The target is a copper-binding protein from Gemmatimonadota, possibly a single domain of it.

Target sequence: MKTTRLKVSGMTCGHCVSTVEKSLRNQRGVRNATVHLESGAAEVEYDESAVAPEQLIAAVEEEGYPATFDGPGA

Starting nanobody, numbered sequentially along the chain: QVQLVESGGGLVQAGGSLRLSCAASGFLSNVIRMAWYRQAPGKEREWVAAIFISVDLTRYADSVKGRFTISRDNAKNTVYLQMNSLKPEDTAVYYCNVLRMEGEYYSGRYWGQGTQVTVSA

Here is the predicted structure of the unmutated complex.
Amino acid sequence: MKTTRLKVSGMTCGHCVSTVEKSLRNQRGVRNATVHLESGAAEVEYDESAVAPEQLIAAVEEEGYPATFDGPGA
Amino acid sequence: QVQLVESGGGLVQAGGSLRLSCAASGFLSNVIRMAWYRQAPGKEREWVAAIFISVDLTRYADSVKGRFTISRDNAKNTVYLQMNSLKPEDTAVYYCNVLRMEGEYYSGRYWGQGTQVTVSA
């Protein structure tokens, strides 16, 4: 298990947050994802043997939100 | 630093095709993803397609699935966007974007200057 923090751009409301959380949680190997609207941060706990961290970026971008890696997470 | 130069844009009639190229140069170690974005007049820049290099994964926006194909050259730091069945709605400036790891936990994003694609009815 590892954690990572993503910086997610373009989220303006709670619906955006729910969309991003759901996209991340639906990825195989993601145990949990918590998205914070004000900071644009997504905290993701994932199984590094089951999902590559780049796939987390892909999931969020596919929903229309640019994302970068922004720390090891909590 | 990463430098990105897009090419291949132009004027084309609806139903036509274009192939965009993005040549990357500079310090290219730890590039993990190359992507295309576009910005139509009066709209926000939007993601179009991406190729994730280390995991050999491609992804597309719903609006372009089945019409656009992202690929890269095996021997070069060049990514392509093959755009088929073009529609007037595809008219935009197309930007290449690179995601590069900058240390163990951080990444940076790099943009090209863009290439204009205009699709006439």

All structures and outcomes here are computed, so they are predictions of binding and not measurements.

Round 1 makes V31->I/S54->R/V55->I, a set that is predicted to be advantageous. In CDR2, S54 hydrogen-bonds to the target's E54, and arginine turns that into a salt bridge. I55 rests against target A52 and E54, which the smaller valine only grazed. Position 31, in CDR1, has no stable contact either way. Better charge pairing and packing plausibly explain the gain, though their shares can't be separated. This becomes the running best.

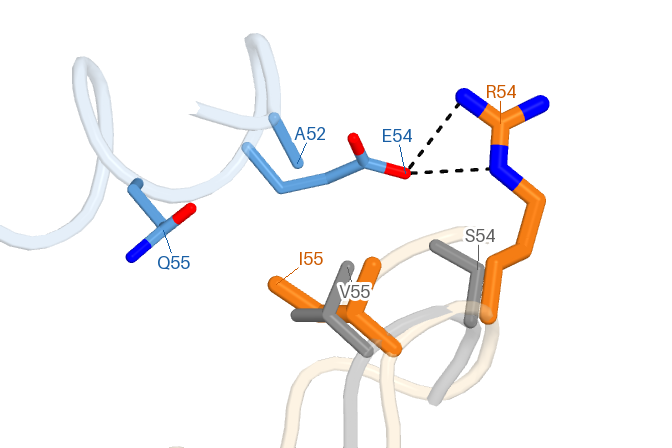
V55->I and S54->R beside target A52, E54 and Q55, with old side chains in gray, new ones in orange and target residues in blue. Dashes in these pictures mark polar contacts in a single prediction; a bond that most other predictions lack is treated as absent in the text.

Round 2 tries F52->D/Y106->N/S107->E, and the prediction is that it is severely damaging. F52 in CDR2 had covered target helix residues E54, I57 and A58. In CDR3, Y106 lay against target D70 and G71, and S107 hydrogen-bonded to the backbone of target F69. The variant has no reliable pose, so its contacts are unknown. Removing aromatic rings while adding negative charge near an acidic surface is a likely cause.

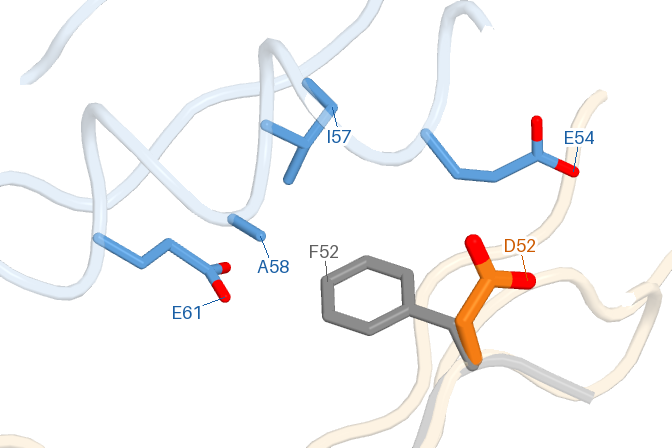
F52->D laid onto the earlier pose, with target E54, I57, A58 and E61.

In round 3, R109->K in CDR3 is predicted to be very damaging. The arginine lies against target P66 and T68, whereas lysine only brushes target G73. The charge is unchanged, which suggests that arginine's reach and flat guanidinium group matter here.

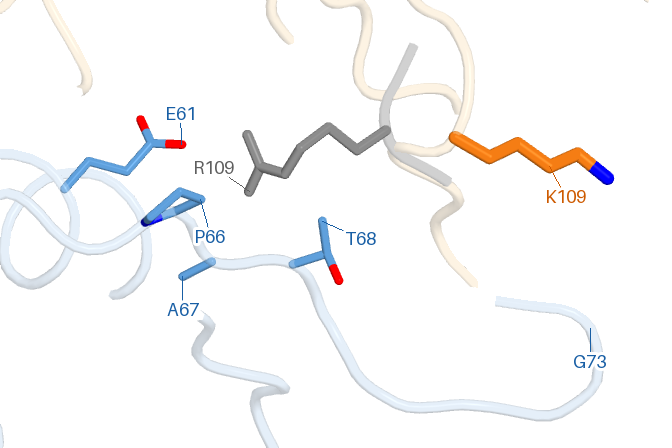
R109->K with target E61, P66, A67, T68 and G73.

Round 4, E102->I, is predicted to be tolerated, with essentially no change. Neither side chain at this CDR3 position keeps a contact with the target, which probably explains why such a different chemistry matters so little. The running best keeps E102.

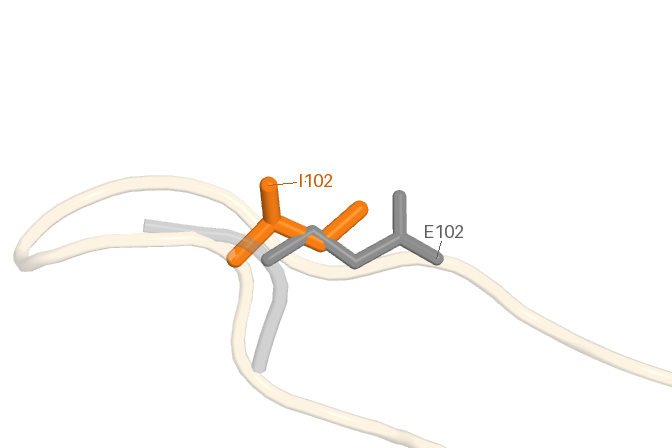
E102->I, with no target residue near enough to draw.

For round 5 the change is A35->G in CDR1, and it is predicted to be advantageous. Neither residue has a lasting target contact, but the surroundings shift. The binder's framework Y37 now packs against target E61, while R33 stops packing on E61 and R109 on target T68. Removing the methyl group may let the neighbours settle differently, though the contacts don't fully explain the gain. G35 joins the running best.

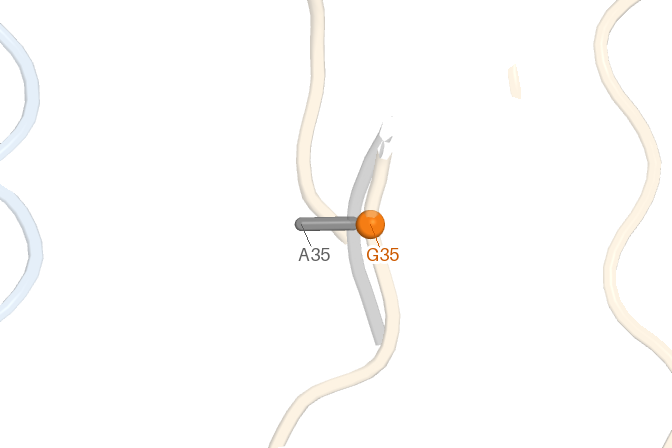
A35->G, with no target residue in drawing range.

Round 6 brings N30->G/R33->S/G108->E, which also comes out as advantageous in the prediction. CDR1 gives up the salt bridge from R33 to target E61, and serine puts nothing in its place. Position 30 stays off the target, and CDR3 position 108 just skims target T68 before and after. Elsewhere, the binder's framework W111 gains packing on target P66 as R109 loses it.

The cause of the gain is unclear, but the R33 salt bridge is evidently dispensable in this combination. The set is carried forward, and in this new running best R109 forms a salt bridge with target E61 and hydrogen-bonds to the backbone of target A67.

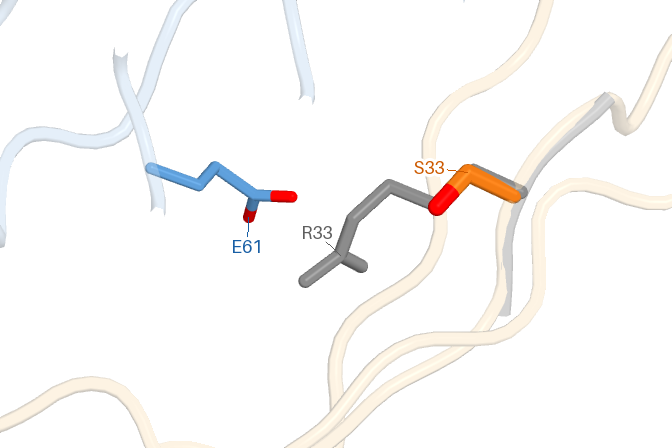
R33->S beside target E61.

With I32->M in round 7, the change is predicted to be tolerated and leaves things about level. Both hydrophobic side chains at this CDR1 position sit against target E54 and F69, so methionine seems to do the same job. The binder's E104 gains a salt bridge and packing with target K2, and Y105 also meets K2, without a net benefit. I32 stays.

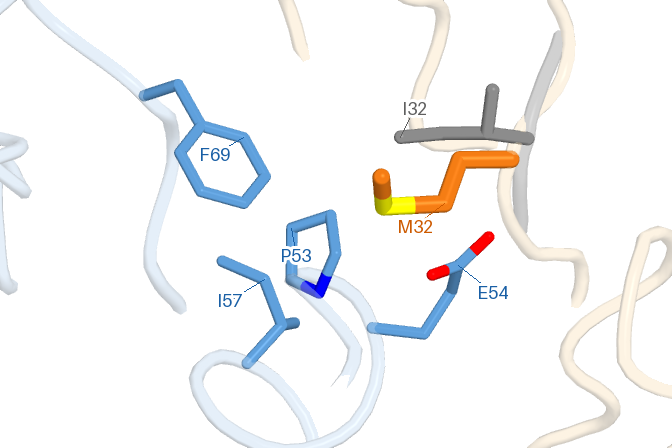
I32->M among target P53, E54, I57 and F69.

Round 8 combines S33->Y/G35->A/I55->V and is predicted to be heavily damaging. Y33 packs on and hydrogen-bonds to target E61, and the binder's E104 pairs with target K2. However, V55 keeps only target A52, and packing is lost between the binder's Y37, R59 and W111 and the target's E61, E62 and P66, respectively. The tyrosine may disturb its neighbours, but the set also undoes earlier accepted changes at 35 and 55, so it can't be blamed alone.

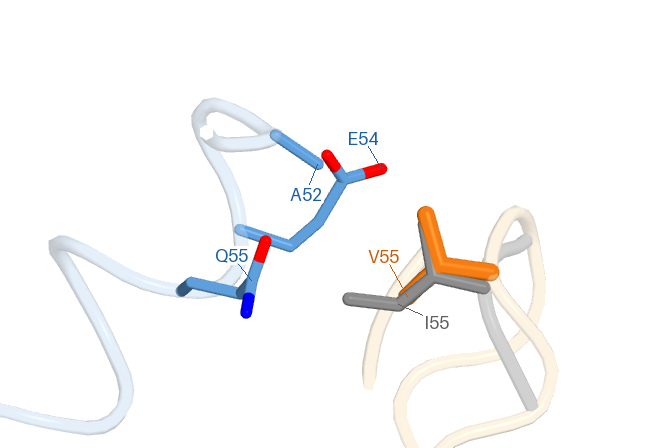
I55->V with target A52, E54 and Q55.

Round 9 is R54->Y/I55->H/R109->W, with a strongly damaging result predicted. Y54 rests on target A52 instead of pairing with target E54, and H55 has no stable contact. W109 lies on target A67 and T68 but gives up the E61 salt bridge and the hydrogen bond to A67. The binder's W111 also leaves target P66. Aromatic bulk seems a poor substitute for arginines that face glutamates.

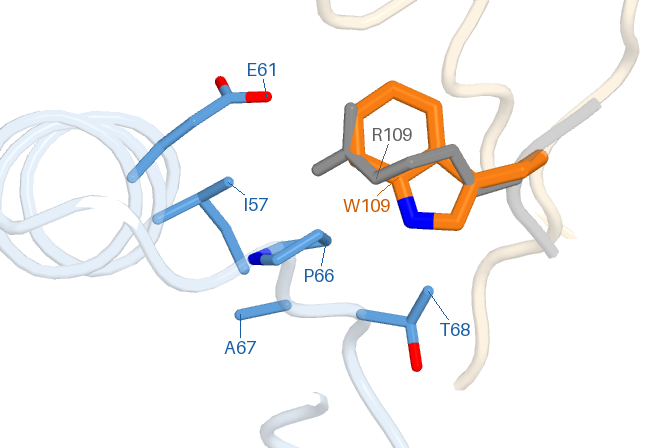
R109->W with target I57, E61, P66, A67 and T68.

The prediction for round 10, I32->V/R59->D/L99->F, is that it is severely damaging. No dependable pose emerges. Previously, I32 touched target E54 and F69, L99 in CDR3 fitted against target I57 and T68, and R59 in CDR2 made a salt bridge with target E62. Aspartate would be expected to repel that glutamate, and phenylalanine may be too large for the leucine's space, but neither is tested alone.

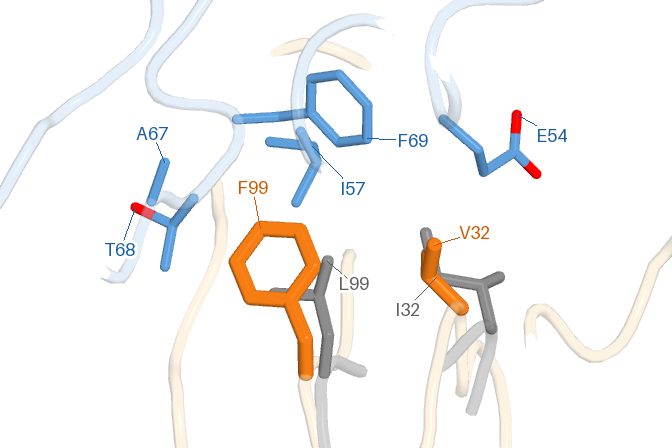
L99->F and I32->V laid onto the earlier pose, with target E54, I57, A67, T68 and F69.

I55->Y/R59->V/S107->T, in round 11, is likewise predicted to be very damaging. Again the complex can't be placed with confidence. Valine cannot reproduce R59's salt bridge to target E62, tyrosine is much larger than the isoleucine on target A52 and E54, and threonine adds a branch where S107 meets target F69. Any of these could contribute.

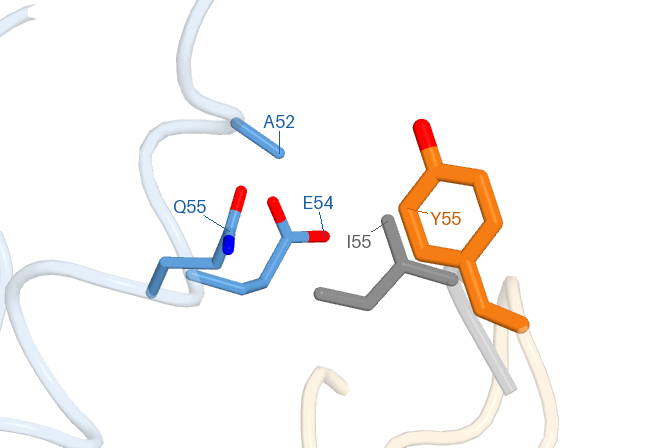
I55->Y laid onto the earlier pose, beside target A52, E54 and Q55.

Round 12 introduces F52->Y/L57->Y/S107->N, predicted to be damaging. Y52 gains a hydrogen bond to target E61 but loses target I57, while Y57 in CDR2 packs on target Q55 and A58, which leucine hardly reached. N107 still packs on target F69 and bonds to its backbone, but the backbone-to-backbone link is gone. The binder's I32, Y37 and L99 also lose packing on target E54, E61 and I57, respectively. The additions apparently don't repay this loosening.

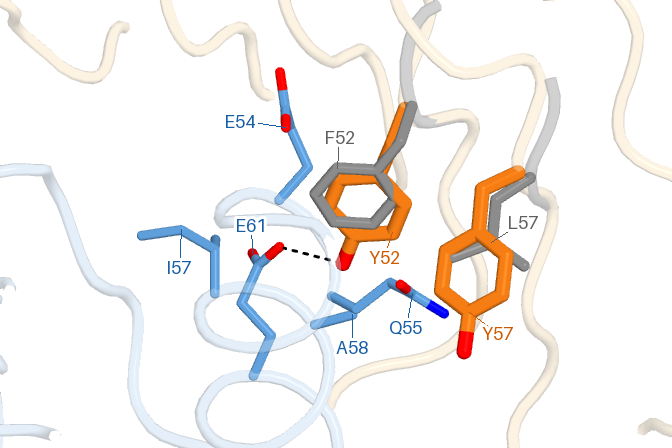
F52->Y and L57->Y with target E54, Q55, I57, A58 and E61.

In round 13, I55->K/Y105->L/Y106->Q is predicted to be highly damaging. The nanobody takes a different pose, with K55 forming a salt bridge to target E63 and L105 and Q106 only grazing target Q55. Before, the CDR3 tyrosines covered target D70, G71 and P72, and Y105 paired its backbone with G71. Those rings probably help hold the loop in place, and the new salt bridge doesn't rescue the design.

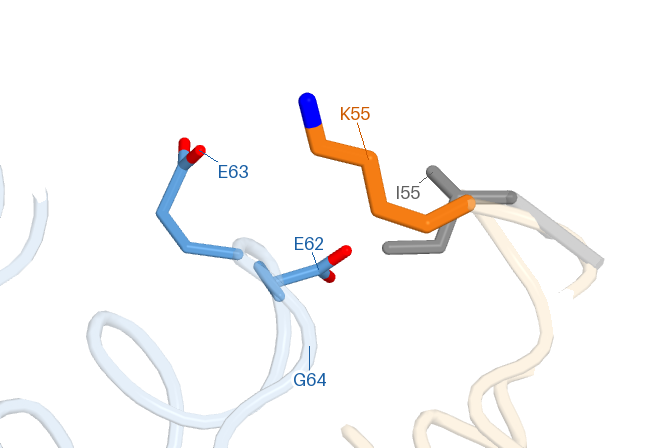
I55->K with the old binder laid onto the new pose, near target E62, E63 and G64.

Round 14 tests I32->V/R54->Q/S107->A, and a strongly damaging effect is predicted. V32 keeps target E54 but no longer reaches target F69, and neutral Q54 loses the salt bridge. A107 keeps its packing and backbone pairing with F69 and adds a backbone bond to target T68, but it lacks serine's hydroxyl. The binder's I55 and W111 lose target E54 and P66, respectively. Modest trims at several contact points seem to add up.

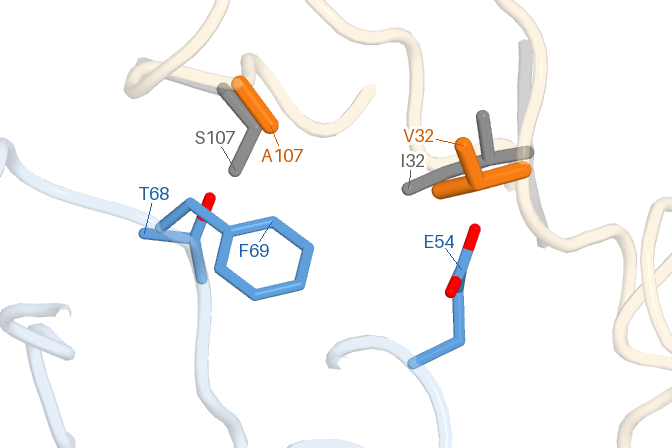
S107->A and I32->V with target E54, T68 and F69.

Round 15 changes only Y105->R, which is predicted to be very damaging. The packing on target G71 and P72 and the backbone bond to G71 disappear as the pose changes. R105 ends up hydrogen-bonded to the backbone of target A50, close to the like charge of target R28. This isolates Y105 as important, probably because its ring suits the flat glycine and proline surface.

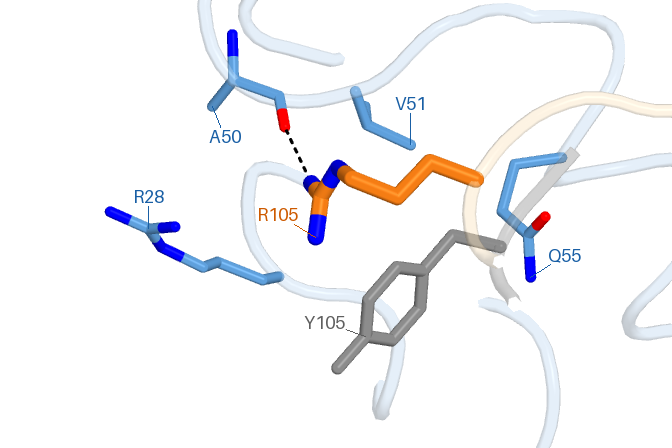
Y105->R with the old binder laid onto the new pose, near target R28, A50, V51 and Q55.

For F52->L/L57->I/S107->G, round 16, the predicted effect is damaging. L52 keeps target E54 and A58 but trades target I57 for Q55, while the binder's I57 hardly touches anything. G107 bonds through its backbone to target T68 and F69 but loses serine's packing and hydroxyl bond. The binder's I32 and R59 stop packing on target F69 and E62, respectively, and I55 slides from target E54 to Q55. New contacts from the binder's E104 and Y105 to target K2 don't appear to compensate.

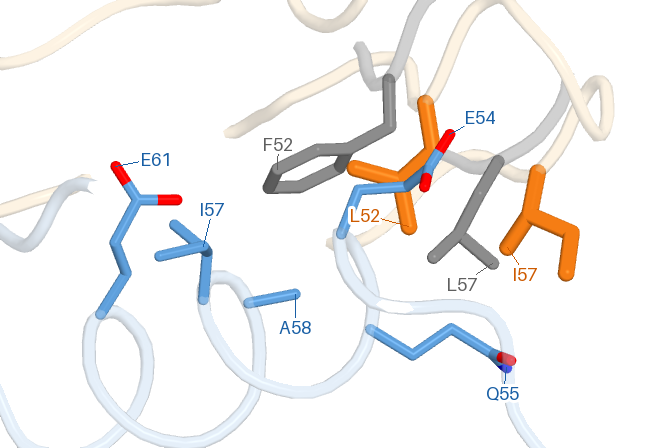
F52->L and L57->I with target E54, Q55, I57, A58 and E61.

S107->D alone, in round 17, is predicted to be severely damaging. Aspartate only skims target T68 and F69, and serine's hydrogen bonds are gone. The binder's Y37, I55 and Y106 also lose packing on target E61, E54 and D70, respectively. The site seems to need a small, neutral hydrogen-bond donor, and a carboxylate would be poorly suited to facing a backbone carbonyl.

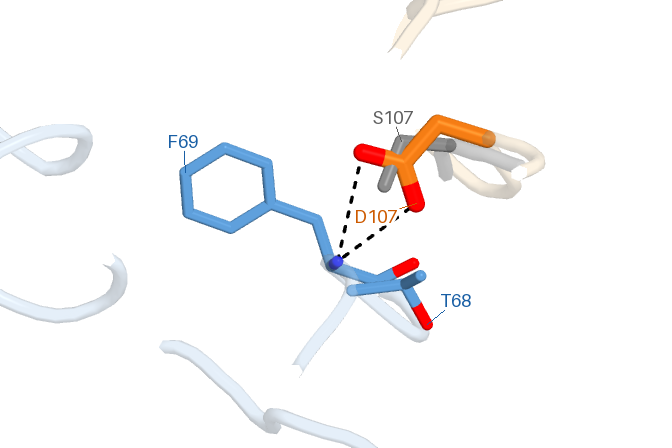
S107->D beside target T68 and F69.

Round 18 makes F52->I/R59->N/E108->Y, and the prediction is heavily damaging. I52 touches target E54 and Q55 but loses target I57 and A58. N59 gives up the salt bridge with target E62, and Y108 brushes target T68 just as glutamate did. The binder's I55 shifts from target A52 and E54 to Q55, and W111 loses target P66. The losses at 52 and 59 are the likelier causes.

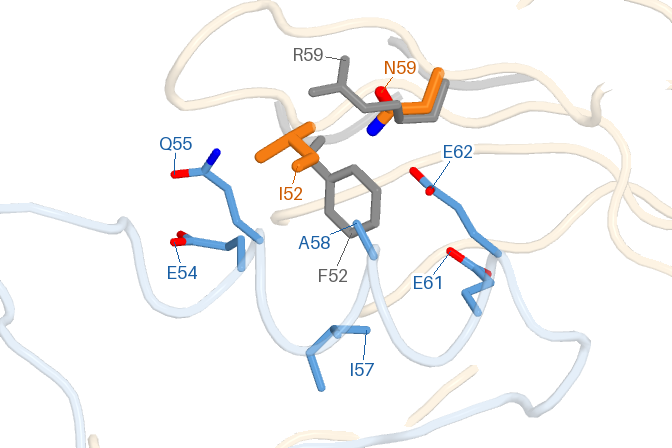
F52->I and R59->N with target E54, Q55, I57, A58, E61 and E62.

The best design overall is the one from round 6, carrying N30->G/V31->I/R33->S/A35->G/S54->R/V55->I/G108->E. It is predicted to bind far better than the start, and its interface is modelled with confidence.

Final sequence: QVQLVESGGGLVQAGGSLRLSCAASGFLSGIISMGWYRQAPGKEREWVAAIFIRIDLTRYADSVKGRFTISRDNAKNTVYLQMNSLKPEDTAVYYCNVLRMEGEYYSERYWGQGTQVTVSA

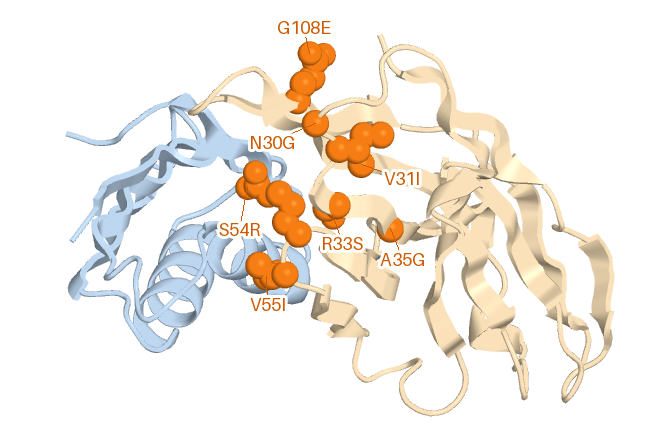
The final complex, with the target in pale blue, the binder in pale orange and side chains that differ from the start as orange spheres.

The predictions favor a binder that grips both the target's acidic helix and the strand beside it. On the charged side, they favor arginines at binder positions 54, 59 and 109, facing target E54, E62 and E61, respectively. Even lysine falls short at 109. Framework Y37 and W47 add packing around E61, and W111 covers target P66.

For hydrophobic packing, the favored binder residues are F52 over target I57 and A58, I55 on target A52 and E54, L99 on target I57 and T68, and M101 with isoleucine or methionine at 32 on target F69. Every replacement for F52 that gave a pose lost target I57, although each came with other changes. Along the strand and the loop after it, the predictions favor the binder's Y105 and Y106 over target D70 to P72, and S107 bonded to the backbone of F69. Away from the contacts, glycine is preferred to alanine at binder position 35, and 102 has some latitude.

They disfavor acidic residues at 107, and probably at 52 and 59, as well as losing the Y105 ring or trading established packing and backbone pairing for a new polar contact elsewhere.